The target is the carrier domain of highly reducing polyketide synthase 40 from Fusarium mangiferae. The site combines a hydrophobic helical patch with a nearby histidine and flanking loops.

Target sequence: DAAKIVSAAIVQKLCKALSSSERDIDVSKPLHSYGVDSLVAVELRAWFMKEVGSDVAVFDIMSGQSLEELAELAAKRS

Starting nanobody (VHH): QVQLVESGGGLVQAGGSLRLSCAASGFTYPILSTHWYRQAPGKEREWVAAIYSVGDRIHYADSVKGRFTISRDNAKNTVYLQMNSLKPEDTAVYYCNVYEAPTRDIIVPYWGQGTQVTVSA

Co-folded model of the target and the binder:
């Protein structure tokens, strides 16, 4: 439930950050497959804290987890 | 000082194999991940494969899955890309990219100089 809401929010954020369509995002794939580098990861970290209320580190974002796994992590830490 | 040296590139016929190496030295902090990228003439750089320290995760781009294998030899501080069943479309300069993690929130990228792979028909 919470993880599905967070997953949908992450997809929207990625589309804005990468100028991509939502239909091009596969939640089972890792973020680096969409060109998420350390700069984008810093932006996502700030977004997680501010908009999700979750303490997700840049390390977590860049550790090769799928979008679904990252959403679960973020939901747990909110 | 940090160094990444790619090697193992060359000219090979379609269907052949090559093994690329990325030898790392001079890192002070834990390495989070090592990636291979490639760039063909006139095209944008393309992510190929990655190996992560957390969970020993390995990922491949769809275009190489089943043909390429990424691995790590910790004794030699070297990451390999075994490339089998090579196609002319695999022709590119291949780059090693390493992320060093001094802290949980500071992740630093390093890039090698690249090694040329040319696959003839």
């Amino acid at each position: 439930d919470a993880a599905k809401i967070v997953s949908a929010a992450i997809v929207q954020k990625l589309c804005k950050a990468l100028s991509s369509s939502e239909r091009d995002i596969d939640v089972s794939k890792p973020l680096h497959s969409y060109g998420v580098d350390s700069l984008v990861a810093v932006e996502l970290r700030a977004w997680f804290m501010k908009e999700v209320g979750s303490d997700v580190a840049v390390f977590d974002i860049m550790s090769g987890q799928s979008l679904e796994e990252l959403a679960e992590l973020a939901a747990k830490r909110s | 000082q940090v160094q990444l040296v790619e090697s193992g590139g060359g000219l090979v016929q379609a269907g052949g194999s090559l093994r690329l190496s990325c030898a790392a030295s001079g890192f002070t902090y834990p390495i989070l991940s090592t990636h291979w990228y490639r760039q063909a003439p006139g095209k944008e750089r393309e992510w190929v494969a990655a190996i992560y320290s957390v969970g020993d995760r390995i990922h491949y781009a769809d275009s190489v899955k089943g043909r390429f294998t990424i691995s790590r030899d910790n004794a030699k501080n070297t990451v390999y890309l075994q490339m089998n069943s090579l196609k002319p479309e695999d022709t590119a300069v291949y780059y090693c990219n390493v992320y060093e993690a001094p802290t949980r929130d500071i992740i630093v990228p390093y890039w090698g100089q690249g090694t040329q792979v040319t696959v003839s028909a």

All structures and binding outcomes here are computer predictions, not measurements. Residues are numbered sequentially along each chain, not by an antibody scheme. Each mutant is built on and compared with the incumbent, the best design so far.

## Mutant 1: CDR1 and CDR2

L32Y, H35Q, A50N and H59L are predicted to weaken binding. Binder Tyr32 adds hydrogen bonds to the target backbone, and Asn50 packs against target His32. However, Gln35 loses hold of that histidine, and Leu59 cannot reproduce the old side chain's hydrogen bond to target Gly64. These losses may outweigh the gains.

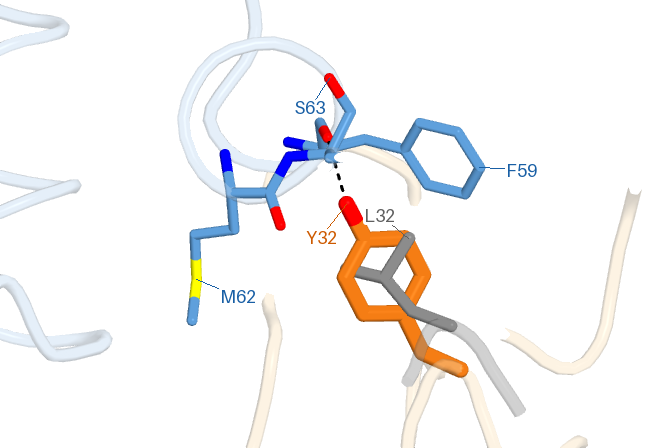
L32Y beside target Phe59, Met62 and Ser63, with the old side chain gray, the new one orange and target residues blue. Only one of the repeated predictions is pictured each time, with dashes for its possible hydrogen bonds; some don't hold up in repeat predictions, and the text doesn't count them.

## Mutant 2: Positions 52 and 107

With Y52W and I107L, computed binding goes down. Tryptophan keeps the tyrosine's packing but trades its hydrogen bond with target His32 for bonds to the backbone. Binder Leu107 and Val54 lose contact with target Phe59, suggesting poorer coverage of the hydrophobic patch.

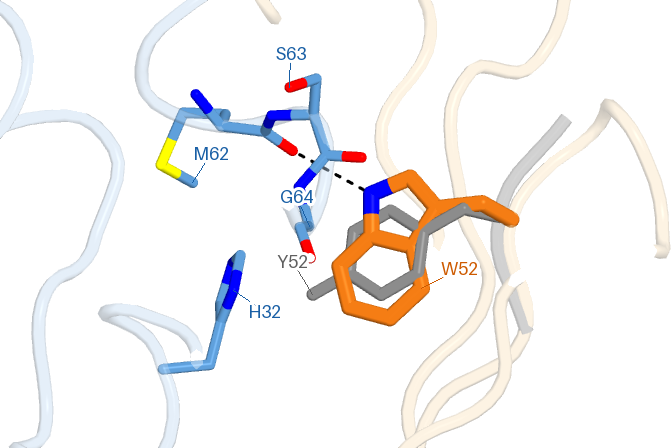
Y52W among target His32, Met62, Ser63 and Gly64.

## Mutant 3: CDR2 and CDR3

Y52Q, R57G, Y99H and D105E leave computed binding about level and are not kept. Binder Gln52 leaves target His32 and hydrogen-bonds to Ser63, while position 99 switches from target Met62 to His32. Glycine forfeits the salt bridge to target Glu69, but Glu105 preserves the one to target Arg45. Gains and losses may cancel.

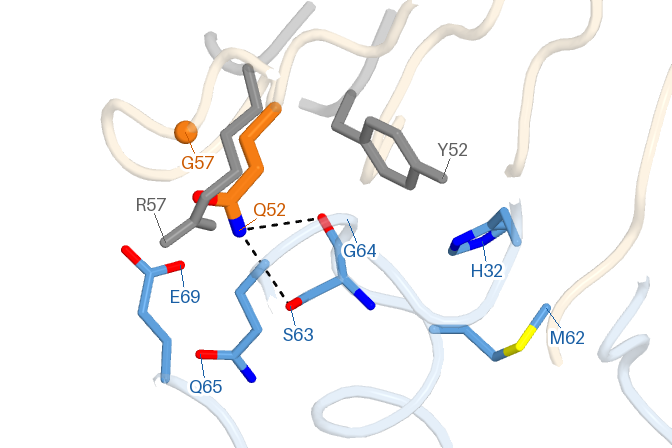
Y52Q and R57G near target His32, Ser63, Gln65 and Glu69.

## Mutant 4: Positions 56 and 99

D56G and Y99E are predicted to strengthen binding, making this the incumbent. Binder Tyr99 lay against target Met62; Glu99 instead hydrogen-bonds to target His32, whose ring suits a carboxylate partner. Position 56 has no lasting contact either way, and binder Ile107 loosens its packing. The new bond is a plausible cause, though the substitutions are not tested separately.

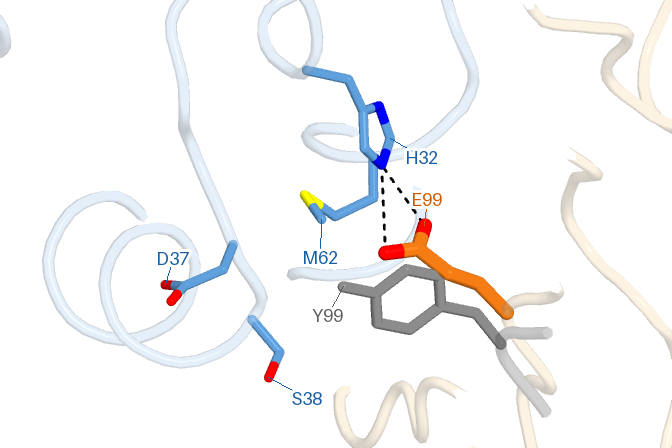
Y99E with target His32, Asp37, Ser38 and Met62.

## Mutant 5: Positions 102 and 104

P102L and R104E leave the modelled interface about as good as before, so the incumbent stays. Glu104 loses the arginine's salt bridge to target Asp60, but also its like-charge encounter with target Arg77. Main-chain hydrogen bonds to target Val58 and Phe59 survive the charge reversal. Position 102 remains unengaged.

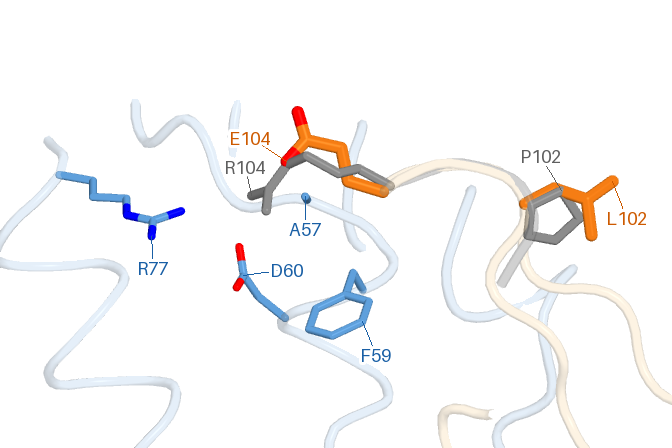
R104E and P102L with target Ala57, Phe59, Asp60 and Arg77.

## Mutant 6: Positions 32 and 107

Computed binding drops sharply with L32R and I107L, and no reliable pose emerges. Binder Leu32 had nestled against target Phe59, Met62 and Ser63. A charged arginine probably suits this largely nonpolar surface poorly, although Leu107 may contribute.

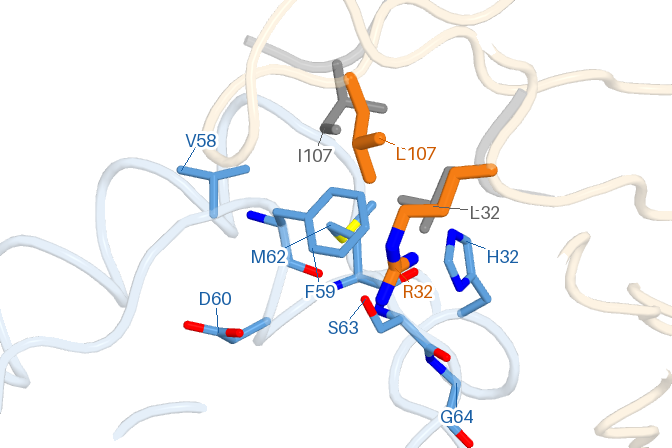
L32R and I107L laid onto the earlier design's pose, near target Val58, Phe59, Met62 and Ser63.

## Mutant 7: Positions 59 and 107

H59Y and I107K are predicted to weaken binding greatly, leaving the nanobody's placement uncertain. Binder His59 had touched target Pro30 and hydrogen-bonded to the Gly64 backbone. Tyrosine may be too long to do the same, while lysine brings charge to the edge of the hydrophobic patch.

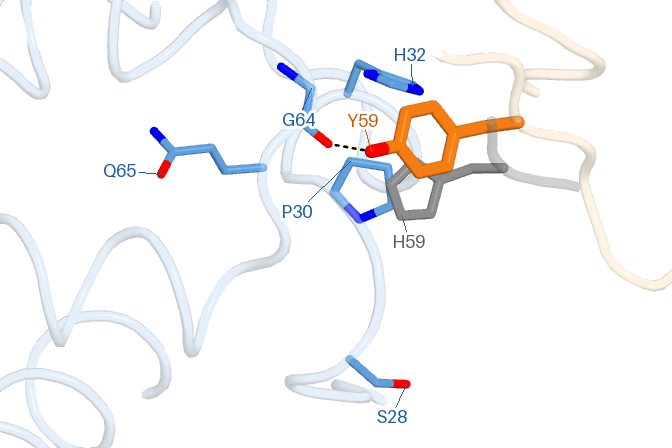
H59Y near target Pro30, His32 and Gly64.

## Mutant 8: Positions 57 and 59

The modelled interface deteriorates severely with R57F and H59T. Binder Phe57 still touches target Gly64 but cannot form the salt bridge to Glu69. Binder Thr59 stays against target Pro30 but loses the Gly64 backbone bond. Since mutant 3 tolerates losing the arginine, suspicion leans toward position 59, without proof.

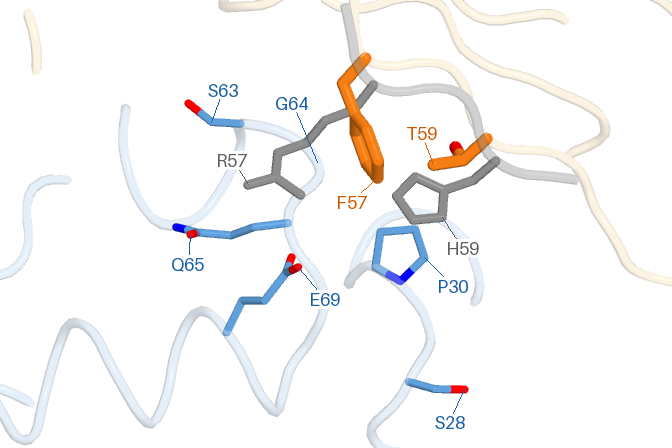
R57F and H59T with target Pro30, Gly64, Gln65 and Glu69.

## Mutant 9: Across the CDRs

With P30D, G55E, A101L and R104E, computed binding goes up, and all four enter the incumbent. Leu101 offers target Phe59 more hydrophobic surface than alanine, and Glu104 keeps the main-chain pairing. Binder Asp30 and Glu55 make no persistent contact. Meanwhile, binder Arg57 exchanges its salt bridge for hydrogen bonds to target Ser63. Fuller packing may help, but no substitution can be credited alone.

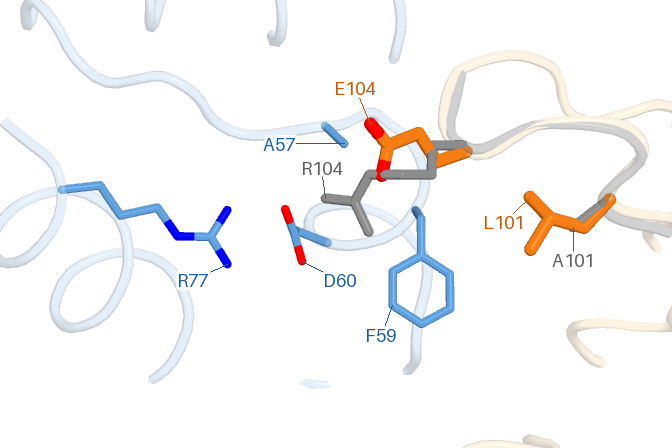
R104E and A101L beside target Ala57, Phe59, Asp60 and Arg77.

## Mutant 10: Positions 52 and 99

Y52M and E99H send computed binding steeply down, with no dependable pose. Binder Tyr52 and Glu99 had each hydrogen-bonded to target His32. Methionine lacks the hydroxyl and histidine the negative charge, so that polar network probably unravels.

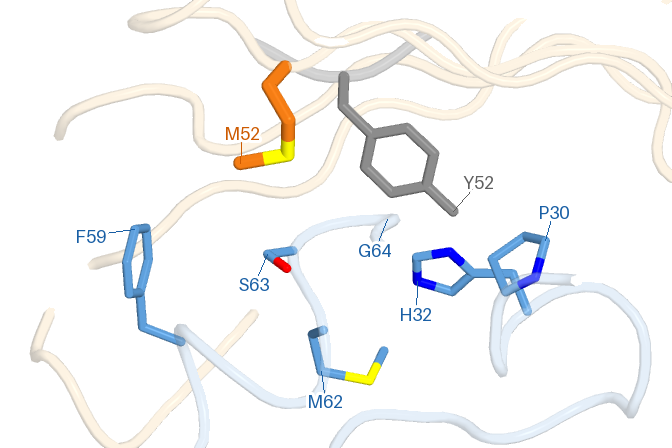
Y52M with target His32, Met62, Ser63 and Gly64.

## Mutant 11: Positions 52 and 54

Y52A and V54S are predicted to weaken binding substantially, and the complex cannot be modelled with confidence. Alanine removes the ring that met target His32, Ser63 and Gly64, while serine replaces a nonpolar neighbor of target Phe59. The smaller side chains likely leave gaps.

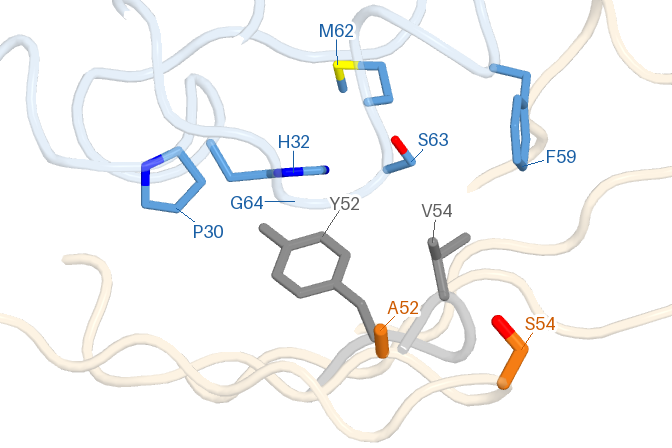
Y52A and V54S laid onto the earlier design's pose, near target His32, Phe59, Ser63 and Gly64.

## Mutant 12: Positions 32 and 107

The modelled interface deteriorates with L32Y and I107M. Binder Tyr32 keeps the leucine's partners and bonds to the backbone of target Phe59. Yet Met107 loses target Ser38 and Val58, retaining only Met62, and binder Val54 disengages. As in mutant 1, added backbone bonding seems not to repay losses elsewhere.

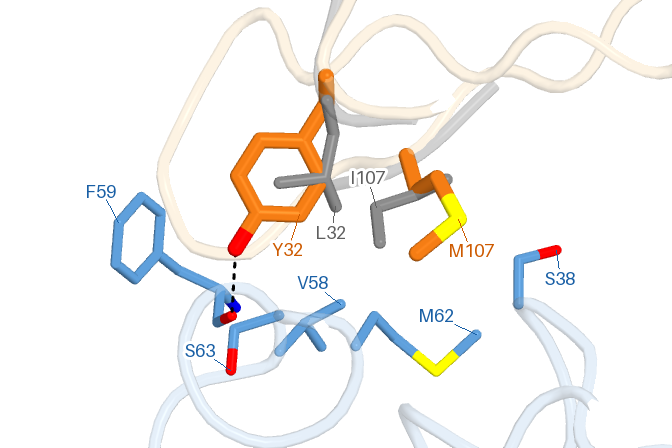
L32Y and I107M with target Ser38, Val58, Phe59, Met62 and Ser63.

## Mutant 13: Positions 54 and 99

Computed binding falls heavily with V54R and E99L, and no trustworthy pose is found. Arginine puts bulk and charge where valine met target Phe59 and Ser63, while leucine cannot hydrogen-bond to target His32. Either could be responsible.

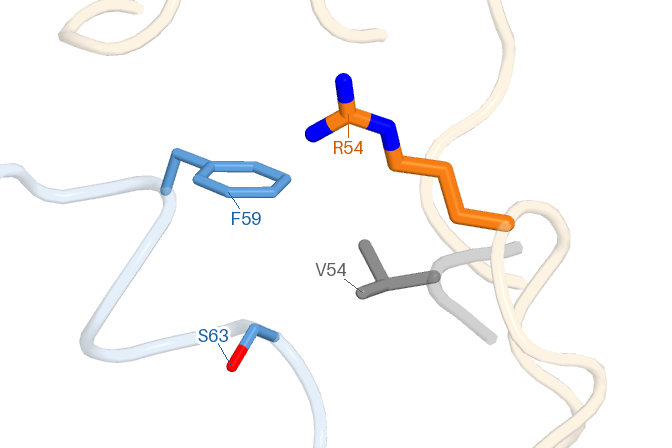
V54R beside target Phe59 and Ser63.

## Mutant 14: Positions 99 and 101

E99L and L101A are predicted to weaken binding drastically. Leu99 abandons target His32 and only grazes Met62, and binder His35 also loses its hydrogen bond to that histidine. Ala101 still reaches target Phe59, with less surface to offer. The result fits an important role for Glu99, though reduced packing may share the blame.

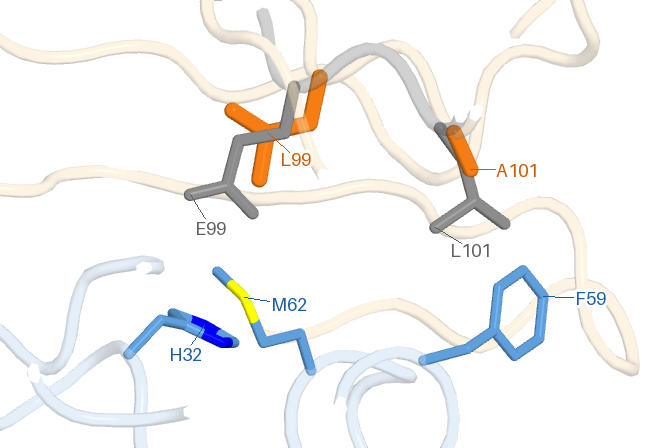
E99L and L101A with target His32, Phe59 and Met62.

## Mutant 15: Positions 102 and 103

The modelled interface improves with P102L and T103D, which join the incumbent. Neither position engages the target steadily before or after, but the backbone of binder Ile107 gains a hydrogen bond to target Ser38. Replacing a rigid proline might let CDR3 settle differently, yet P102L brings no gain in mutant 5. The contacts leave the cause unclear.

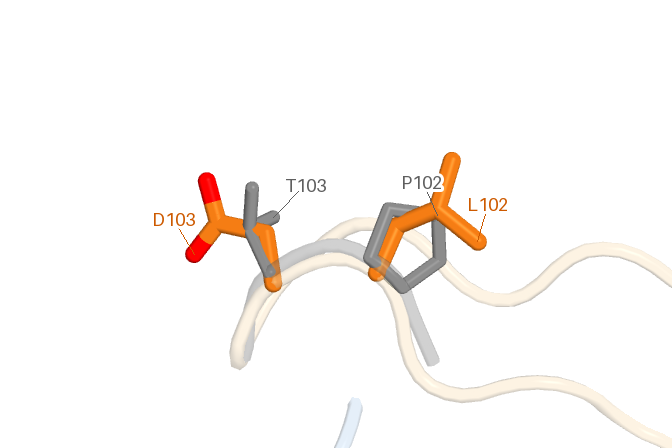
P102L and T103D, with no target residue close enough to be drawn.

## Mutant 16: Positions 101 and 107

L101M and I107V make little difference to computed binding and are not adopted. Met101 covers target Phe59 as leucine did. Val107 loses packing against target Ser38 but keeps the backbone bond to it, along with contacts to target Val58 and Met62. Both positions appear to allow some hydrophobic variation.

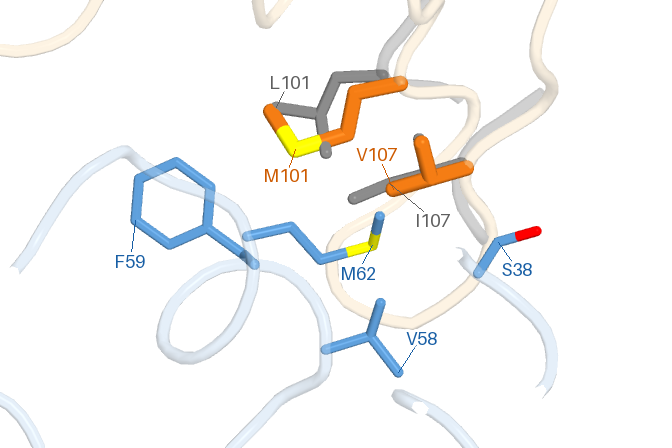
I107V and L101M near target Ser38, Val58, Phe59 and Met62.

## Mutant 17: Across the CDRs

With H35L, Y52F, E99D and I107N, computed binding plunges and the pose is unresolved. The first three alter hydrogen-bond partners of target His32: leucine and phenylalanine lack the polar groups, and aspartate has a shorter reach. Asparagine also replaces a hydrophobic contact with target Val58 and Met62. Their individual costs cannot be separated.

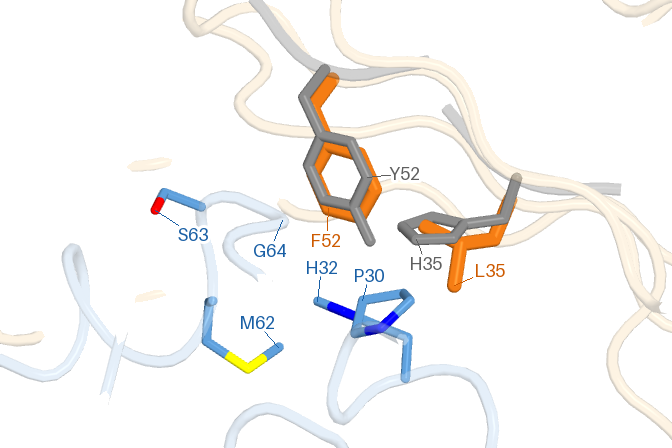
Y52F and H35L around target Pro30, His32, Met62, Ser63 and Gly64.

## What the predictions favor

The best design is mutant 15, predicted to bind far more strongly than the starting nanobody, with a confidently modelled interface. It carries P30D, G55E, D56G, Y99E, A101L, P102L, T103D and R104E.

Final sequence: QVQLVESGGGLVQAGGSLRLSCAASGFTYDILSTHWYRQAPGKEREWVAAIYSVEGRIHYADSVKGRFTISRDNAKNTVYLQMNSLKPEDTAVYYCNVEELLDEDIIVPYWGQGTQVTVSA

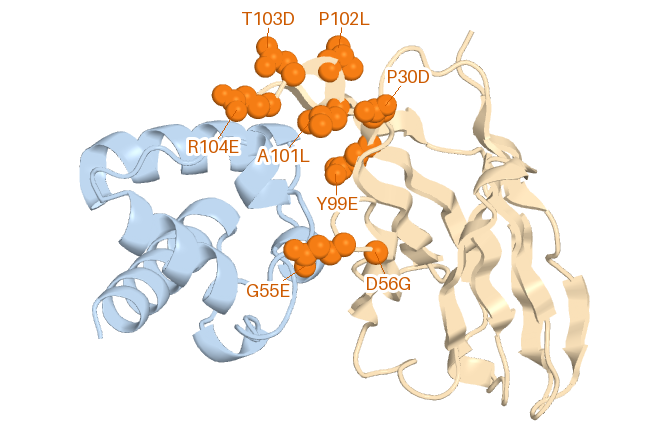
The final complex, with the target pale blue, the binder pale orange and side chains that differ from the start as orange spheres.

Because substitutions come in groups, preferences at single positions are inferences. The predictions favor surrounding target His32 with hydrogen-bonding side chains, here binder His35, Tyr52 and Glu99, with binder His59 securing the nearby target backbone at Gly64. Over target Val58, Phe59 and Met62, they favor aliphatic side chains: leucine at binder position 32, valine at 54, leucine or methionine at 101, and isoleucine or valine at 107.

At the edge, binder position 104 appears to work mainly through its backbone, and an acidic residue at 105 pairs with target Arg45. The predictions argue against placing positive charge on the hydrophobic patch, stripping polar partners from the target histidine, or accepting larger aromatics and extra backbone bonds at the expense of existing contacts.